Engineer: The target is cytochrome c oxidase subunit 6B1, with this sequence: MAEDMETKIKNYKTAPFDSRFPNQNQTRNCWQNYLDFHRCQKAMTAKGGDISVCEWYQRVYQSLCPTSWVTDWDEQRAEGTFPGKI

The starting minibinder is: PLYRVSLEEVRRRAERLARLLEREGGFRVRISFYDGQVIFRLRDGDDEVALVINEVDDDEVDVALFADGVTMERFDRYFDAAKALFERAIQ

Analyst: Every structure and binding outcome here is a computed prediction, with no assay behind it.

Engineer: The first trial changes the binder's V to A at position 56.

Analyst: Predicted affinity stays about level, so the starting design remains the baseline. On the fourth strand, either side chain only grazes the target's T14, which suggests little depends on the extra methyl groups.

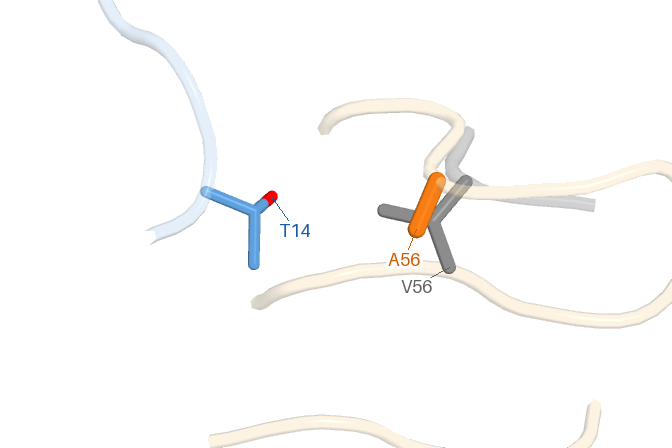
V to A at position 56 beside T14, with the old side chain gray, the new one orange and target residues blue. Each close-up shows one of several predicted models, with close polar atoms joined by dashes; the text goes by what most predictions agree on, which may be fewer bonds.

Engineer: What about L to S at position 65?

Analyst: The modelled interaction gets weaker. L65, on the fifth strand, hydrogen-bonds through its backbone to the target's Q26, while the variant has no reliable placement. Serine has the same backbone, so perhaps a larger hydrophobic side chain helps hold the strand in position.

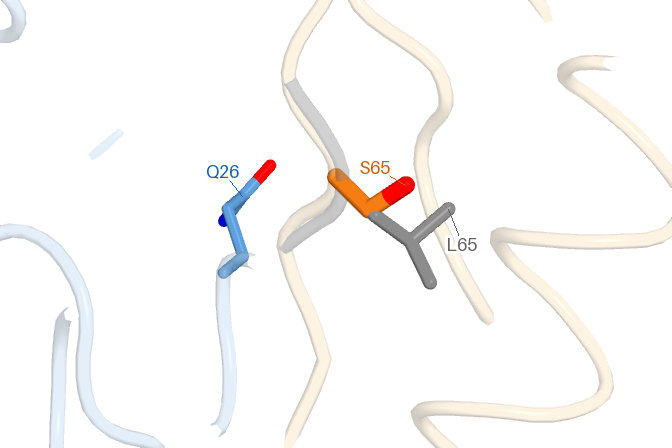
L to S at position 65, with the target's Q26.

Engineer: And V to F at position 52?

Analyst: Predicted affinity decreases sharply. V52, on the fourth strand, rests against the target's I9, a pairing of compact hydrophobic groups. With phenylalanine the docking becomes uncertain, probably because the ring is too bulky.

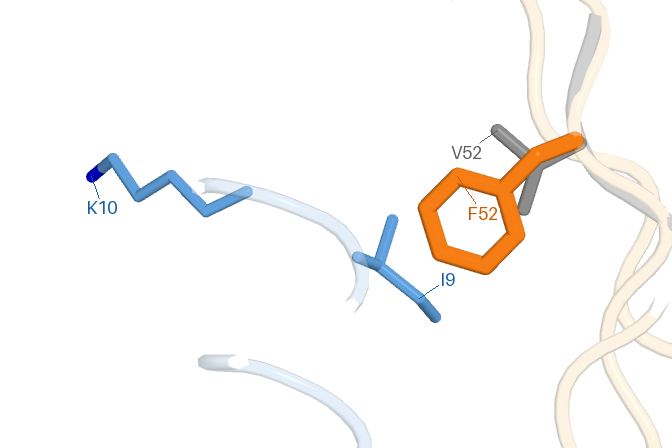
V to F at position 52, overlaid on the earlier pose near the target's I9 and K10.

Engineer: Next is D to Q at position 68.

Analyst: The modelled interaction gets much weaker. From a binder loop, D68 hydrogen-bonds to the backbone of the target's T67 and S68, and to the S68 side chain. Glutamine yields no dependable pose; being longer and neutral, it likely cannot reproduce that arrangement.

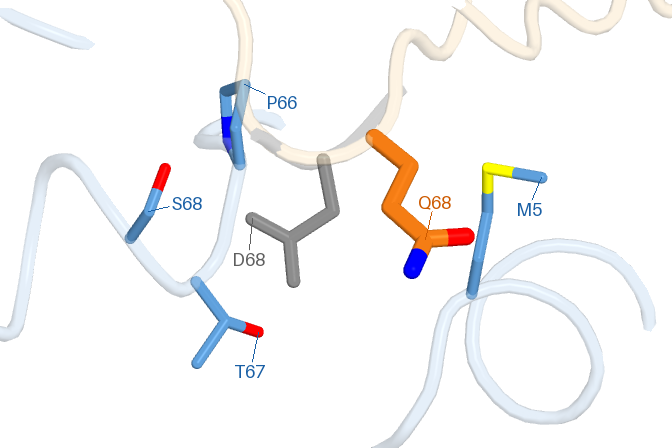
D to Q at position 68, overlaid on the earlier pose with the target's M5, P66, T67 and S68.

Engineer: How does T to K at position 71 fare?

Analyst: There is a large decrease in predicted affinity, and no trustworthy pose. T71, in the same loop, only brushes the target's W69, so the contacts do not explain the loss.

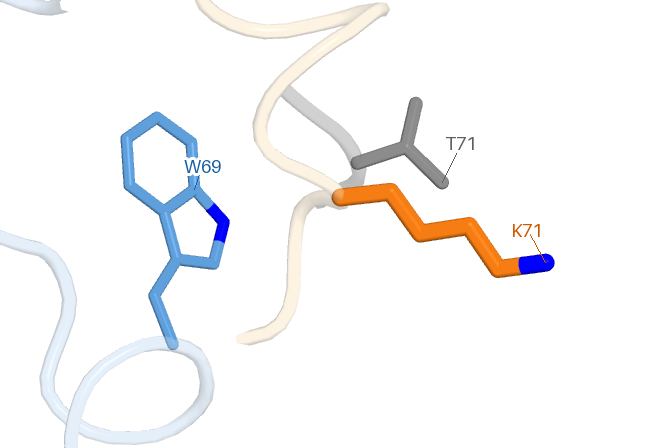
T to K at position 71, overlaid on the earlier pose beside the target's W69.

Engineer: What does F to N at position 79 do?

Analyst: It makes the modelled interaction far weaker. F79, on the second helix, lies against the target's Q26. A small polar amide probably cannot replace that broad surface, and the binder's placement becomes unclear.

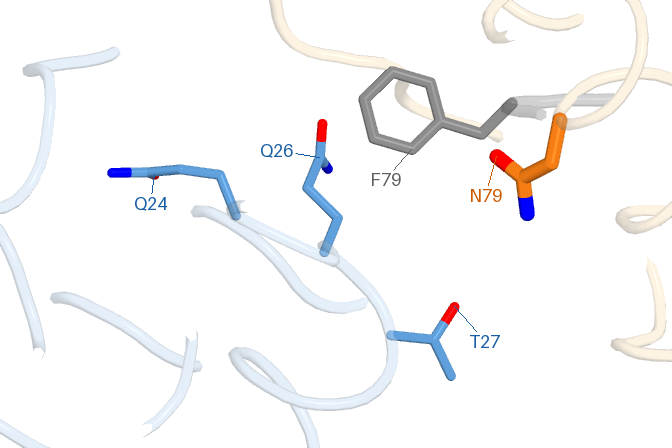
F to N at position 79, overlaid on the earlier pose with the target's Q24, Q26 and T27.

Engineer: Now G to Y at position 69.

Analyst: Predicted affinity increases, making this the new baseline. Tyrosine keeps glycine's backbone hydrogen bond to the target's S68 and adds contact with the target's M1 and S68. The binder's D68 also settles against the target's P66 and S68, so the gain plausibly comes from a snugger loop.

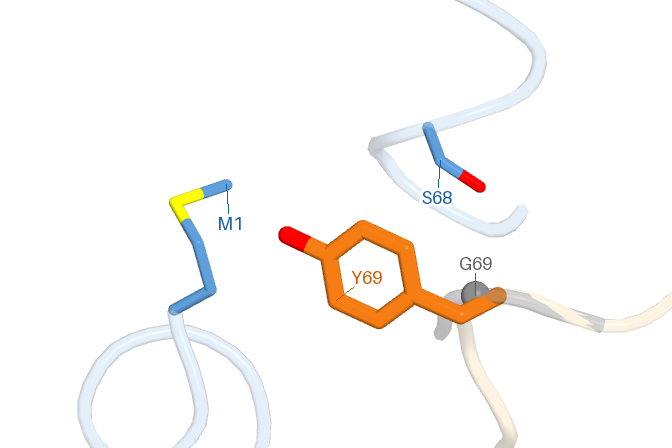
G to Y at position 69, with the target's M1 and S68.

Engineer: This trial combines L to H at position 2, F to Y at position 75 and D to K at position 76.

Analyst: The modelled interaction gets much weaker, with no credible pose. L2 hardly meets the target, but on the second helix F75 nestles against the target's Q26, P66 and W69, and D76 hydrogen-bonds to its T27. An added hydroxyl or a reversed charge could disturb that patch, though no replacement is isolated.

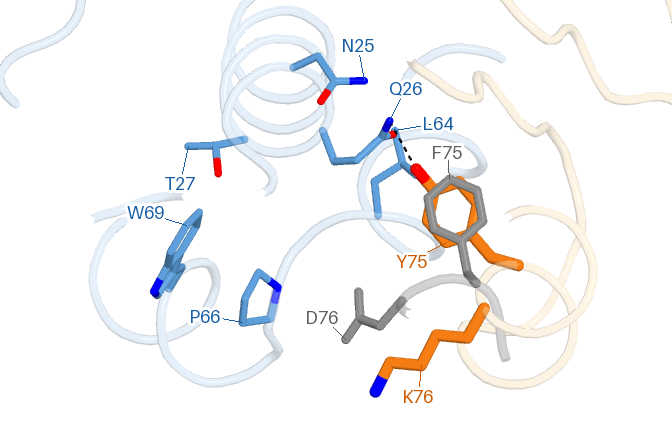
F to Y at position 75 and D to K at position 76, with the target's N25, Q26, T27, L64, P66 and W69.

Engineer: What happens with T to S at position 71?

Analyst: Predicted affinity is essentially unchanged, and the baseline stays. Serine skims the target's W69 as threonine does. Given the lysine result, this spot may tolerate small hydroxyl groups better than a long, charged chain.

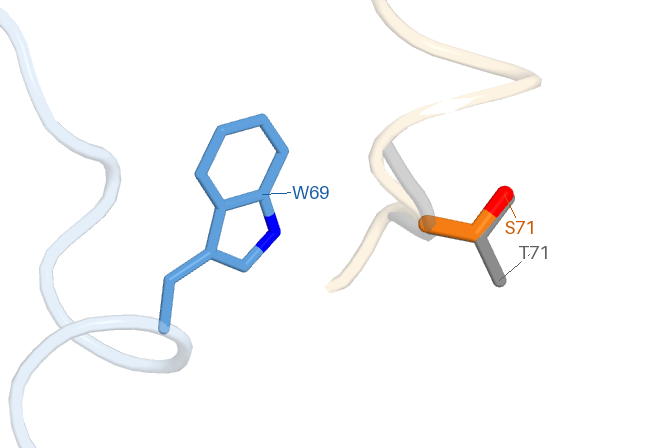
T to S at position 71, beside the target's W69.

Engineer: And M to P at position 72?

Analyst: The modelled interaction holds about steady, so methionine stays. On the second helix, M72 touches the target's T27, W69 and W73, whereas proline reaches only W69. The binder's D68 also loses its bond to the target's T67 backbone. These contacts appear dispensable here.

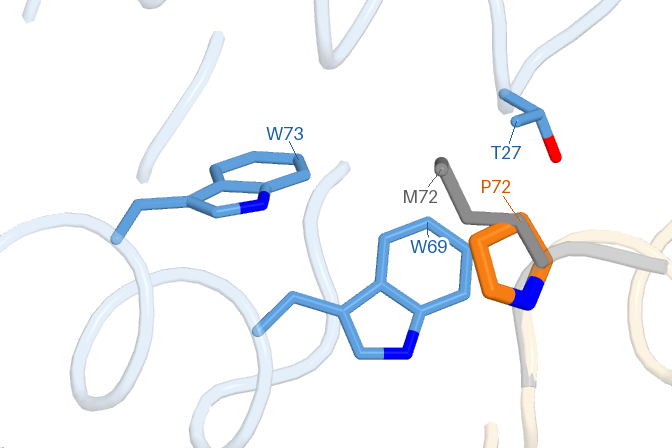
M to P at position 72, with the target's T27, W69 and W73.

Engineer: Take L to P at position 2, F to D at position 33 and L to I at position 65 together.

Analyst: The modelled interaction gets stronger, and all three enter the baseline. Binder position 2 trades faint contact with the target's T14 and Q24 for its F17, position 33 has no stable contact either way, and I65 keeps the backbone bond to the target's Q26. The binder's F79 gains the target's N25, while its P1 leaves Q24 and its Y69 loses the bond to S68. No single replacement can take the credit.

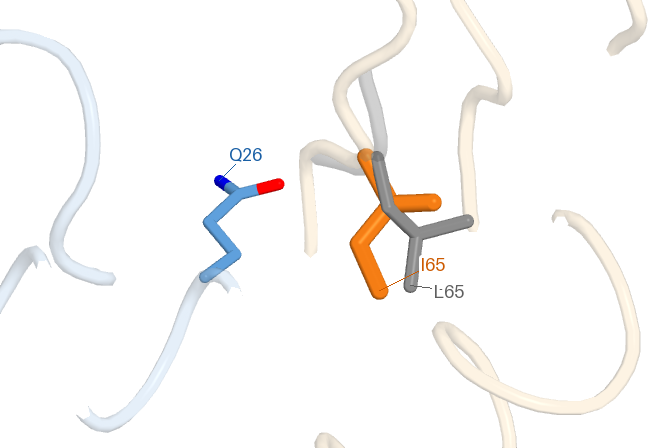
L to I at position 65, with the target's Q26.

Engineer: What about D to N at position 76?

Analyst: Predicted affinity decreases steeply. In this baseline D76 hydrogen-bonds to the target's N25 and T27, and asparagine keeps only T27. Their shapes are similar, which suggests the charged carboxylate matters as a hydrogen-bond acceptor.

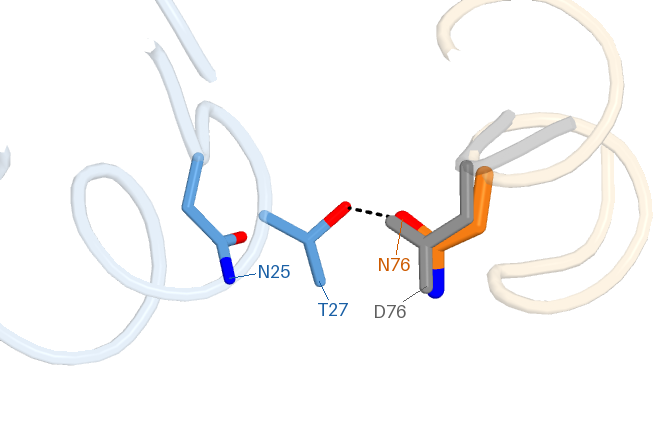
D to N at position 76, with the target's N25 and T27.

Engineer: Next, D to E at position 62.

Analyst: The modelled interaction gets far weaker. D62, on the fifth strand, has no lasting contact in this baseline, and glutamate just grazes the target's Y12. But the binder shifts: its Q37 and I39 lose the target's I9, and its M72 loses W73. The longer side chain may disturb the overall seating.

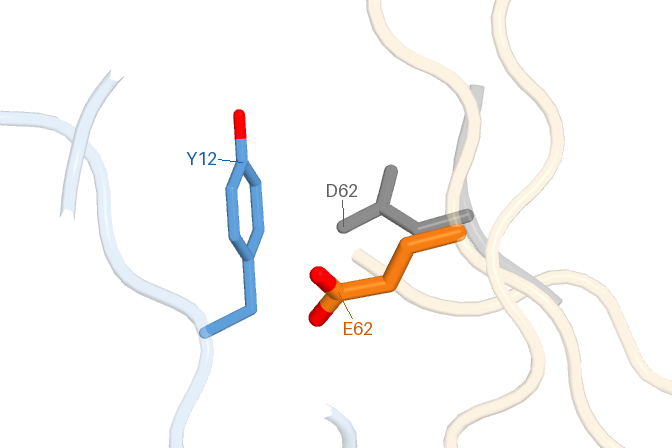
D to E at position 62 near the target's Y12, with the old binder overlaid on the new pose.

Engineer: How about E to Q at position 55, I to H at position 65 and F to I at position 66?

Analyst: Predicted affinity decreases greatly, and the docking is unresolved. E55 has no steady partner, but I65 bonds to the target's Q26, and neighbouring F66 fits among its M5, K8, I9 and Y12. Losing that ring or making position 65 polar could be responsible; the trial cannot separate them.

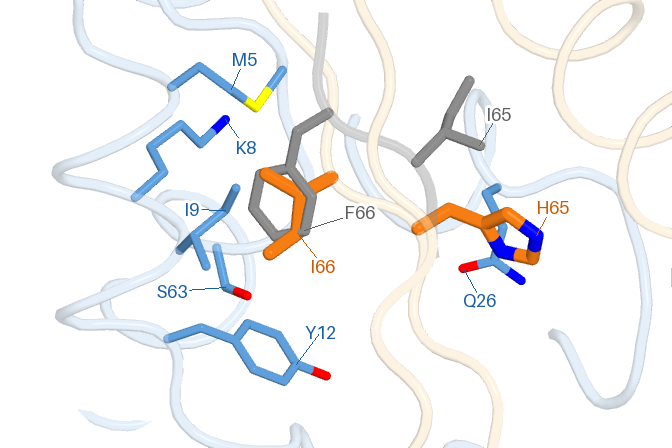
F to I at position 66 and I to H at position 65, with the target's M5, K8, I9, Y12, Q26 and S63.

Engineer: Now R to G at position 41, A to S at position 64 and A to L at position 67.

Analyst: Together they make the modelled interaction much weaker, leaving no convincing pose. R41, on the third strand, forms a salt bridge with the target's E6, which glycine cannot make. A64 meets the target's Y12, and A67 lies lightly against its M5 and P66. Lost charge, added polarity or crowding might each contribute.

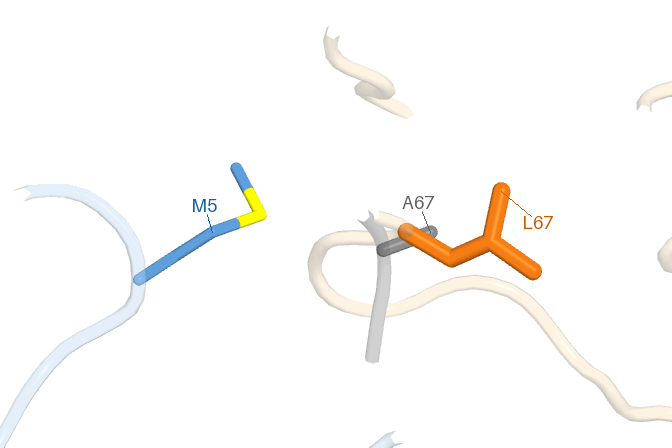
A to L at position 67, overlaid on the earlier pose beside the target's M5.

Engineer: And A to V at position 64?

Analyst: Predicted affinity increases, so valine joins the baseline. Like alanine, it touches the target's Y12, probably offering the ring more hydrophobic surface while suiting the strand. The binder's Y69 regains its bond to the target's S68, though its D68 loses the one to T67.

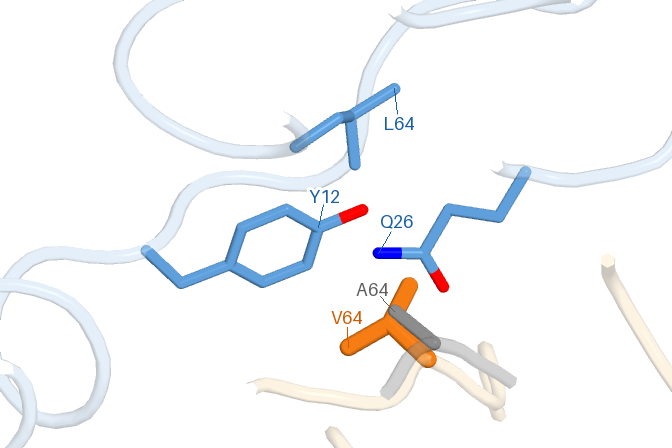
A to V at position 64, with the target's Y12, Q26 and L64.

Engineer: What of D to T at position 47, E to R at position 48 and K to L at position 83?

Analyst: The modelled interaction is about as strong as before, so the baseline stands. Positions 47 and 83 make no consistent contact, and either residue at 48 only brushes the target's M5. The previous trial's hydrogen-bond swap reverses, and the binder's V56 loses the target's T14, apparently with little net effect.

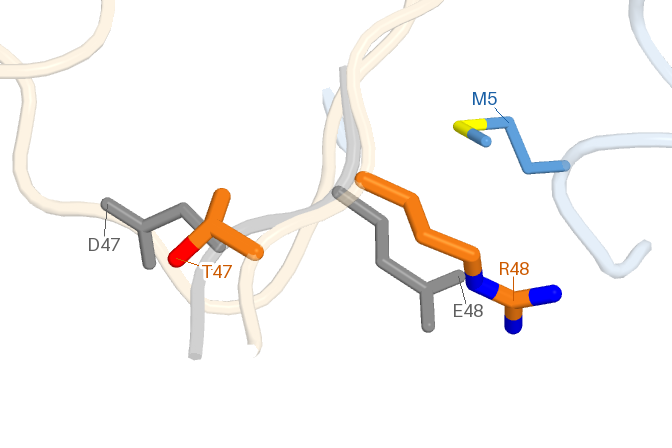
E to R at position 48 and D to T at position 47, with the target's M5.

Engineer: Which design is best overall?

Analyst: The one carrying P2, D33, V64, I65 and Y69. Its predicted affinity is far higher than the start's, and its interface is modelled with confidence: PPYRVSLEEVRRRAERLARLLEREGGFRVRISDYDGQVIFRLRDGDDEVALVINEVDDDEVDVVIFADYVTMERFDRYFDAAKALFERAIQ

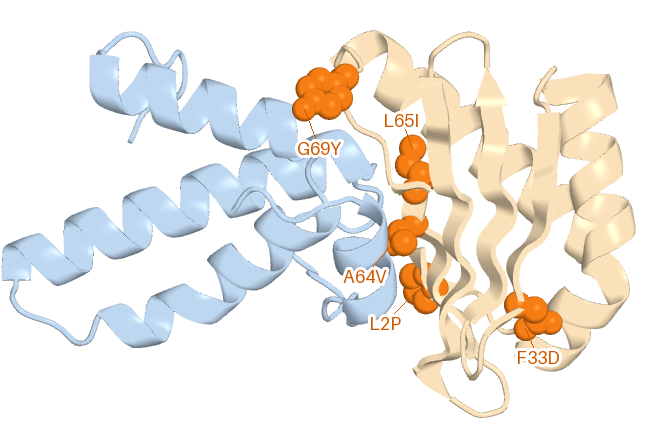
The final complex, target pale blue and binder pale orange, with side chains that differ from the start as orange spheres.

Engineer: What does this target want from a binder?

Analyst: The predictions favor hydrophobic strand residues against the target's M5, I9 and Y12: compact valines at binder positions 52 and 64, with F66 alongside. They favor a hydrophobic residue at 65, whose backbone bonds to the target's Q26, and short aspartates at 62, 68 and 76, facing the target's Y12 and T14, its S68 and its N25 respectively. The binder's Y69 adds contact at the target's S68, and its F79 covers N25 and Q26. The binder's R41, F66 and F75 look worth keeping, though each changes only in combination.

The predictions disfavor a bulky ring at binder position 52, small polar residues at 65 or 79, lysine at 71, and even conservative replacements of those aspartates.